# Remodelling a minibinder against a Gloeobacterales response regulator

The starting design was a 63-residue helical minibinder, and its target was a response regulator from Gloeobacterales. All structures and binding outcomes here were computed rather than measured.

Target sequence: MRSEKILLFENHTFYSNRIRTGLFSQGYQVLCHGDLDRLDEIIQSEIPYLVIIGIQLEGTDPYLPTRYCQACYPWMPVVYLADRSSPVEPLERVQILQQGCTDVLLKRVDRLEILLQRVHDLLRPGTLVDRRALLRAYAEEMPAAL

Starting binder: MKEVAKKGLRKFARSAFKKAKRSGRKSSDEVADLLMERVSRYNPFSKEELRKIIEDVKREFEQ

A model of the two together, with the target as the first chain:
């Protein structure tokens, strides 16, 4: 087995190829899947160091997969790729992170280096990802609600 | 911590030990240490609980 294995769930071939190539150049083994139908089975068999979810479920809760991963594999970082051009607002970022994501990034080819850096940071030995501290920091950027 | 997460950890560990046994490249002690390092980075259980679960699974693969 090569070094750290990453699962990429992305159904747009252009994006998945760009992301896979970038992560491979940094020494990661990347496995790509075009749907979320067998998410749990694939995670259990591959035992990845990190999962990237770029697929949005239509007509239902888009965060059901990330909440599932947090419930079953709370130690495993999950990066959610938001398919939009506008930045994720601080309040919205907090709300997304509360849905079981370790991080949320824009799905943009011209921002691939940001994704590569964040994956590297999340997988660096000895790095503690304190989701409660992260969520608290984002909440402090919002107006007080009383 | 939820029983679902403990079940997930056991399945994760069984897959890791099974792969190591097939390859012969890592001892079960090395696999257990690598698993502890991976699962401790987000600390939803005490490290003692995590170690106990991993060691229980390791014993399934030791002779």

The binder lay against the target with its first two helices and the loop after them. On helix 1, F12 nestled among target I47, P48, Y73 and W75, while V4, A5 and K11 met target C72, P74 and Q44, respectively. Binder S15 and K19 hydrogen-bonded to the backbone of target Q44 and S45.

Target W75 also touched binder L9 on helix 1 and V39 on helix 2. Binder R38 and R41 made further hydrogen bonds to the target backbone, and loop residues Y42 and P44 rested against target P74.

## 1. L9K and F12Y

Together, L9K and F12Y sharply reduced predicted binding, so the starting design remained the running best. Both original helix 1 side chains had touched target W75, and the mutant could not be placed reliably. A charge and a hydroxyl probably suited this largely nonpolar patch poorly, though their effects could not be separated.

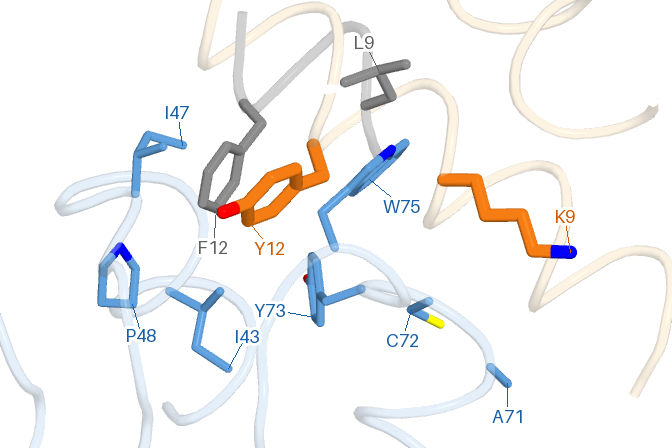
L9K and F12Y near target I47, Y73 and W75, with old side chains in gray, new ones in orange and target residues in blue. Each close-up shows one of several predicted models, with close polar atoms joined by dashes; only those that persist from model to model count as bonds in the text.

## 2. K19L and Y42E

Predicted binding was also greatly reduced by K19L with Y42E, and no dependable pose emerged. Leucine removed a positive charge near target K5, which might have been welcome. Glutamate, however, replaced a loop ring that had leaned on target P74 and R131, and losing that packing may have outweighed any relief.

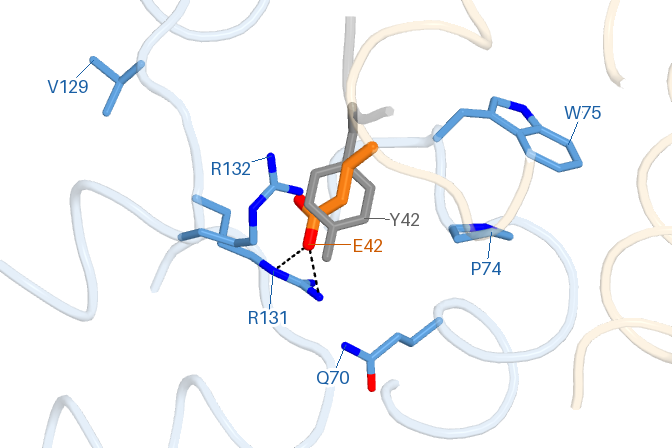
Y42E beside target P74, W75 and R131.

## 3. F12A and R38F

The mutant carrying F12A and R38F showed a large reduction in predicted binding. Its placement was uncertain, but either substitution could have been costly. Alanine could hardly fill the space F12 had occupied, and phenylalanine could not reproduce the hydrogen bonds from R38 to the backbone of target I47 and P48.

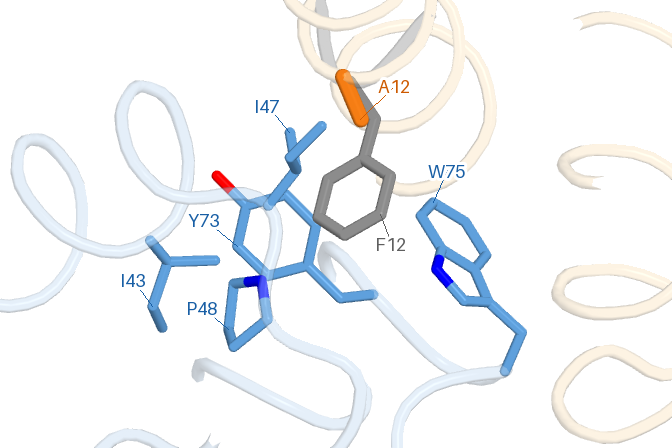
F12A, laid onto the earlier design's pose, among target I47, P48, Y73 and W75.

## 4. S15G

S15G improved predicted binding and became the running best. The serine's hydrogen bond to target Q44 disappeared, leaving glycine just grazing target Q44 and I47, and binder K19 lost its bond to target S45. Earlier in helix 1, however, K11 gained a salt bridge to target D40, V4 reached target A71, and A5 formed a main-chain hydrogen bond with that same alanine. Removing the side chain apparently let the helix settle more favorably.

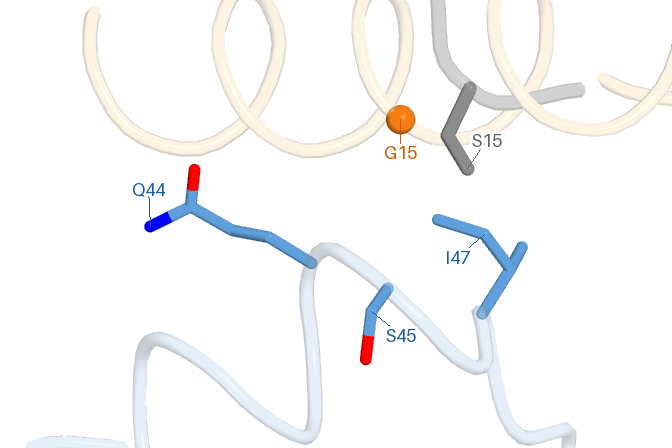
S15G opposite target Q44, S45 and I47.

## 5. K11G and F12L

Combining K11G with F12L reduced predicted binding severely. Binder K11 had held target D40 by a salt bridge, Y68 by a hydrogen bond and Q44 by packing, whereas glycine merely brushed Q44. Leucine at binder position 12 still met target I43, I47 and W75 but no longer reached Y73. Either loss could have mattered, and the pair was dropped.

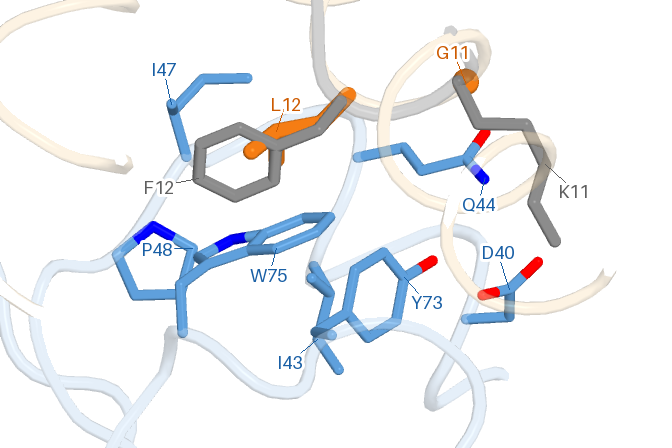
K11G and F12L with target D40, Q44, I47, Y73 and W75.

## 6. V4P and R38M

With V4P and R38M, predicted binding improved, and both were carried forward. Proline, near the start of helix 1 where it is usually tolerated, kept contact with target A71 but gave up C72. On helix 2, methionine exchanged arginine's backbone hydrogen bonds for nonpolar contact with target I47, while staying against Y49.

Nearby, binder R41 gained packing against target Y49 and a hydrogen bond to the L123 backbone, and binder Y42 reached target P77. A better fit around helix 2 was a plausible cause, but neither substitution was tested alone.

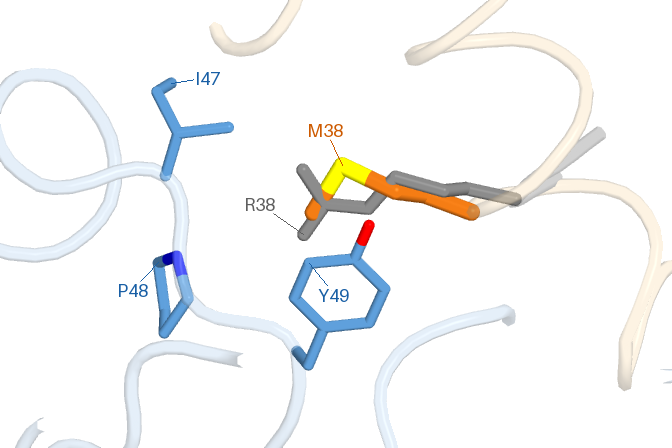
R38M beside target I47, P48 and Y49.

## 7. A16I and Y42L

A16I and Y42L brought a steep reduction in predicted binding, with no trustworthy pose. Binder A16 had sat against target I47, where a branched side chain may have been too bulky. Binder Y42 had by now been touching target W75, P77 and V129 and donating a hydrogen bond to the L122 backbone, a bond leucine's side chain could not supply.

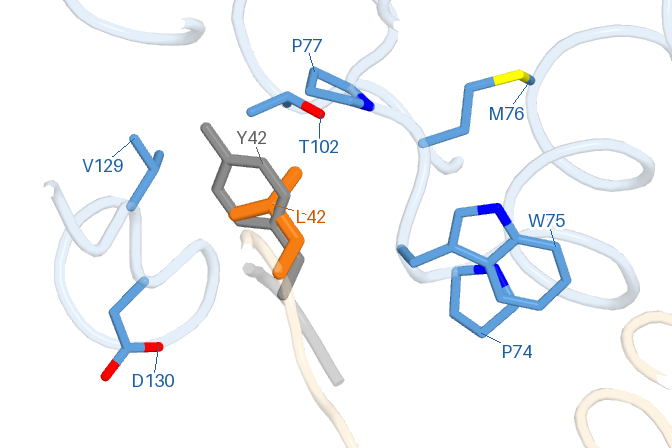
Y42L near target W75, P77 and V129.

## 8. A16E

On its own, A16E greatly reduced predicted binding. The binder adopted a different pose, in which the glutamate paired with target R67. That salt bridge was evidently poor compensation, and the likely trouble was a larger, charged group where alanine had fitted against nonpolar target I47.

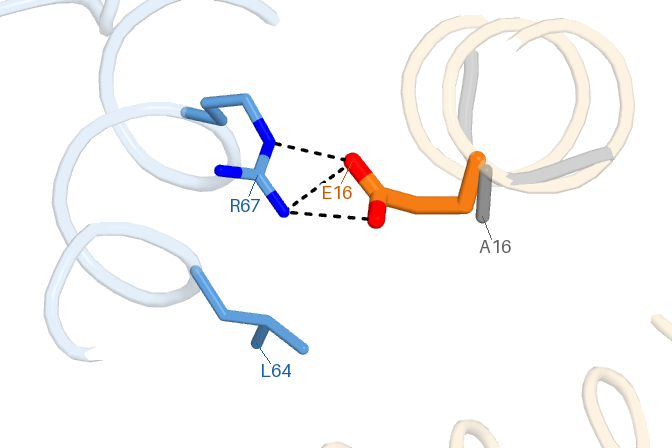
A16E with target L64 and R67, the old binder laid onto the new pose.

## 9. K2T and Y42R

Predicted binding was essentially unchanged by K2T with Y42R, so the running best stood. Threonine only skimmed target A71, where lysine had made no lasting contact. Arginine preserved the tyrosine's packing against target W75, P77 and V129, presumably through its long aliphatic stem and flat head group. The hydrogen bond to target L122 was lost, as was contact between binder P44 and target P74.

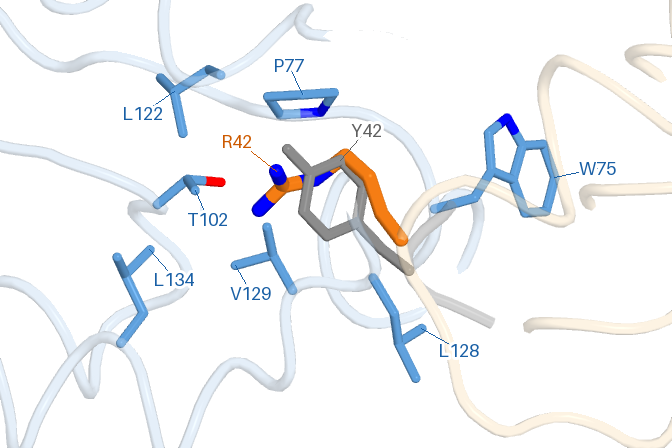
Y42R among target W75, P77, L122 and V129.

## 10. E37L and M38L

The helix 2 pair E37L and M38L reduced predicted binding. Position 37 lost its hydrogen bond to target Y49 and found no steady replacement, while leucine at 38 retained target Y49 but lost I47. This stretch seemed to need reach and a polar partner more than added hydrophobicity.

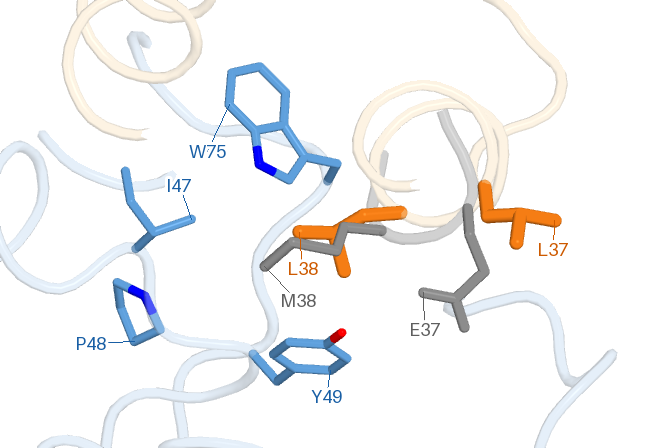
E37L and M38L near target I47, P48 and Y49.

## 11. Y42R and K47L

Paired with K47L, Y42R improved predicted binding, giving a new running best. Arginine lay against target W75 and P77 without the tyrosine's contacts to V129 and L122, and binder K19 lost a hydrogen bond to the target E46 backbone. Binder position 47, on helix 3, had no persistent target contact before or after. The neutral result of mutant 9 hinted that K47L contributed, but the contacts did not explain the gain.

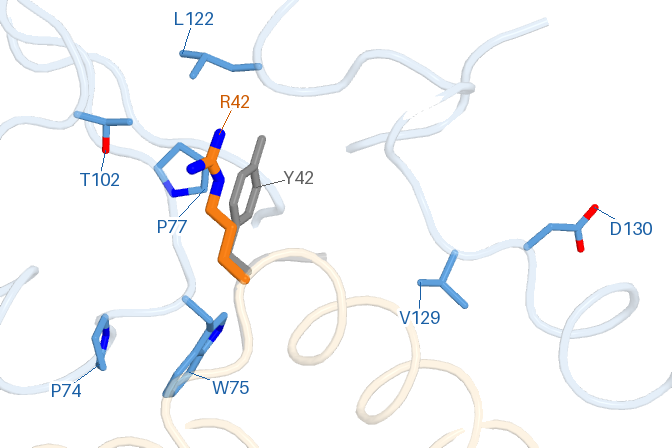
Y42R with target P74, W75, P77 and V129.

## 12. P4I

P4I reduced predicted binding and was not kept. Isoleucine touched target C72 as well as A71, much as valine had, yet binder loop residues P44 and F45 both lost contact with target W75. Proline may therefore have helped seat the binder as a whole, despite touching less of the target itself.

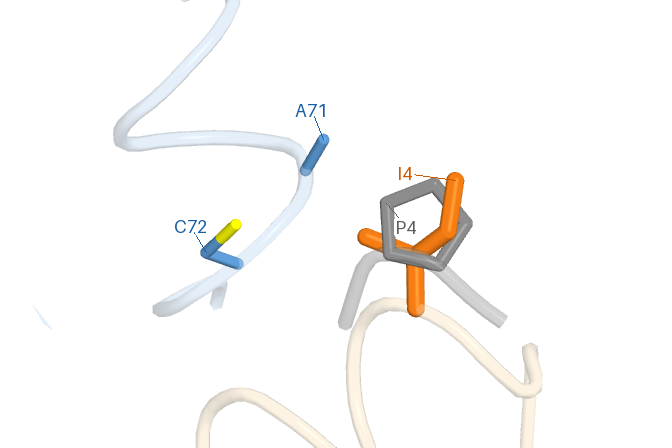
P4I beside target A71 and C72.

## 13. L9E and F45Y

Predicted binding was much reduced with L9E and F45Y, and the mutant had no convincing placement. Both original residues had touched target W75. Burying a carboxylate against that ring seemed the likelier problem, although the added hydroxyl in the loop could not be cleared of blame.

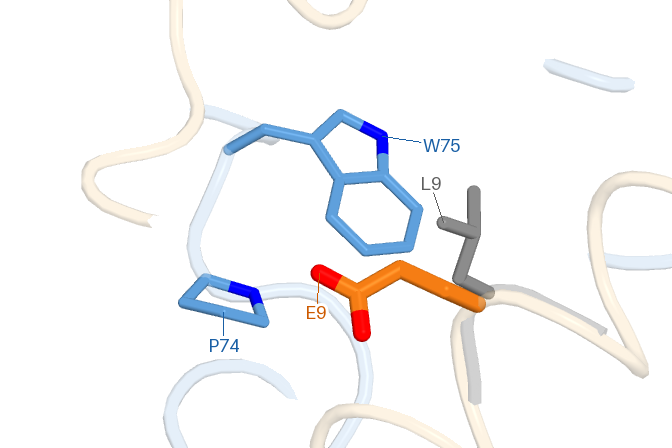
L9E, laid onto the earlier design's pose, near target P74 and W75.

## 14. L9R and V39L

L9R with V39L strongly reduced predicted binding. Both new side chains still reached target W75, but the pose shifted, separating binder P44 from target P74 and W75 and breaking the bond from binder E37 to target Y49. Extra bulk or charge probably disturbed the fit around the tryptophan. Every charged replacement of L9 had fared badly, though always alongside another substitution.

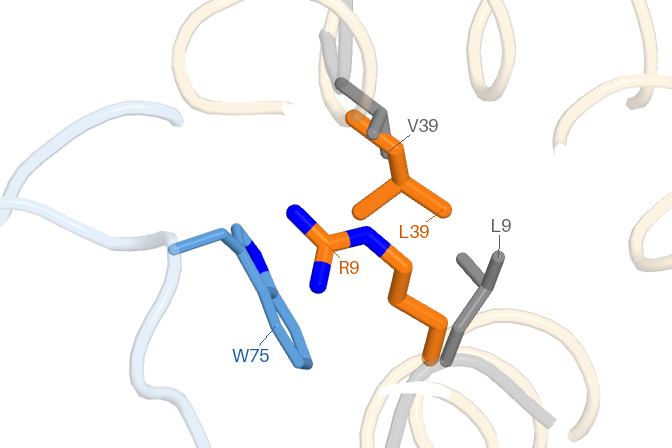
L9R and V39L around target W75, the old binder laid onto the new pose.

## 15. D33E

D33E left predicted binding about the same and was not adopted. Neither acid made a stable target contact from this helix 2 position, consistent with the extra methylene mattering little.

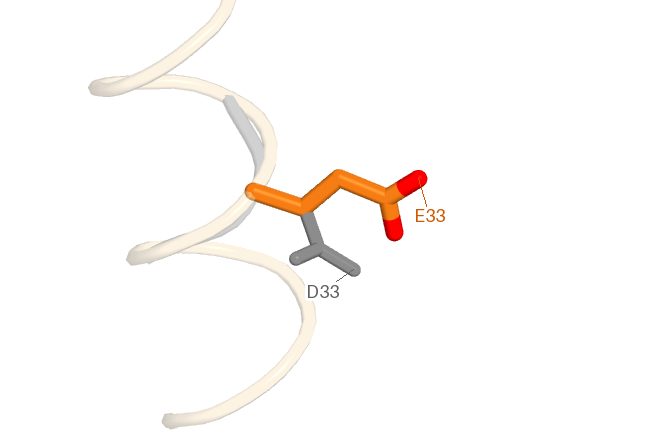
D33E, the old binder laid onto the new pose, with no target residue near enough to draw.

## 16. D33Y and L34F

After D33Y and L34F, predicted binding was effectively unchanged, and the running best was retained. Tyrosine, unlike the aspartate, reached target L135, Y138, A139 and M142. Phenylalanine pressed against target I47 and Y49, where leucine had only grazed Y49. Binder M36 and E37 also gained contacts toward the target's C-terminal end. Why this broader interface brought no benefit was not apparent.

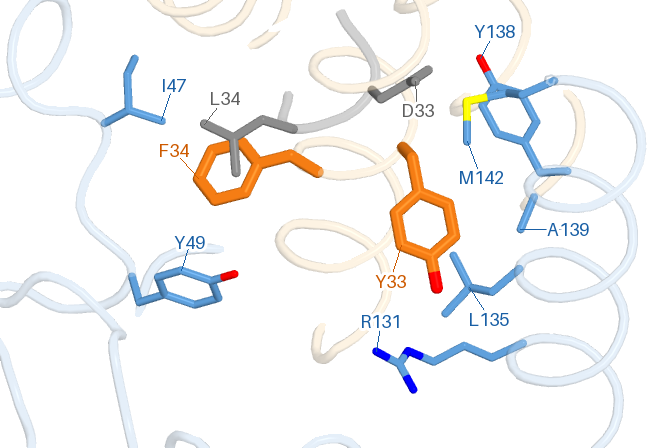
D33Y and L34F with target I47, Y49, L135, Y138 and M142.

## The final design and what the target favored

The best design overall was mutant 11, carrying V4P, S15G, R38M, Y42R and K47L. Its predicted binding was greatly improved over the start, and its interface was modelled with confidence.

Final binder: MKEPAKKGLRKFARGAFKKAKRSGRKSSDEVADLLMEMVSRRNPFSLEELRKIIEDVKREFEQ

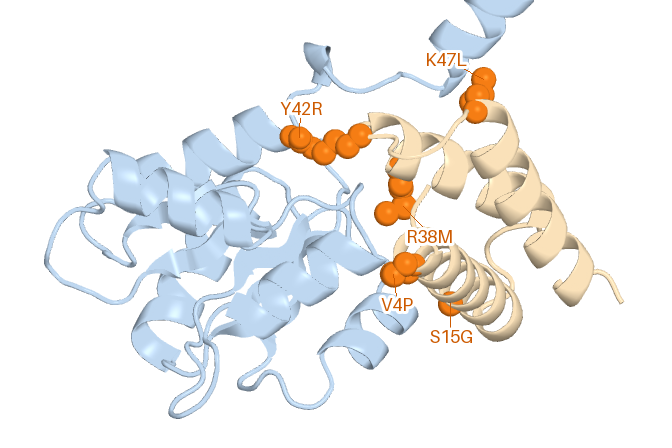
The whole final complex, with the target pale blue, the binder pale orange and side chains differing from the start as orange spheres.

The predictions favored a close, largely nonpolar enclosure for target W75, built from binder L9, F12, V39, P44 and F45, with the ring of F12 also spanning target I43, I47 and Y73. Binder position 42 accommodated tyrosine or arginine against target W75 and P77. Along helix 1, the preferred residues were proline at 4, glycine at 15 and alanine at 16, with K11 reaching target D40 and Y68. Helix 2 did best with flexible methionine at 38 across target I47 and Y49, and glutamate at 37 hydrogen-bonding to that tyrosine.

The predictions disfavored mutants with charge at binder position 9, larger side chains at 16, replacements for F12, or glutamate or leucine at 42, although most of that evidence came from paired substitutions. Extending the interface toward the target's C-terminal end offered no predicted advantage.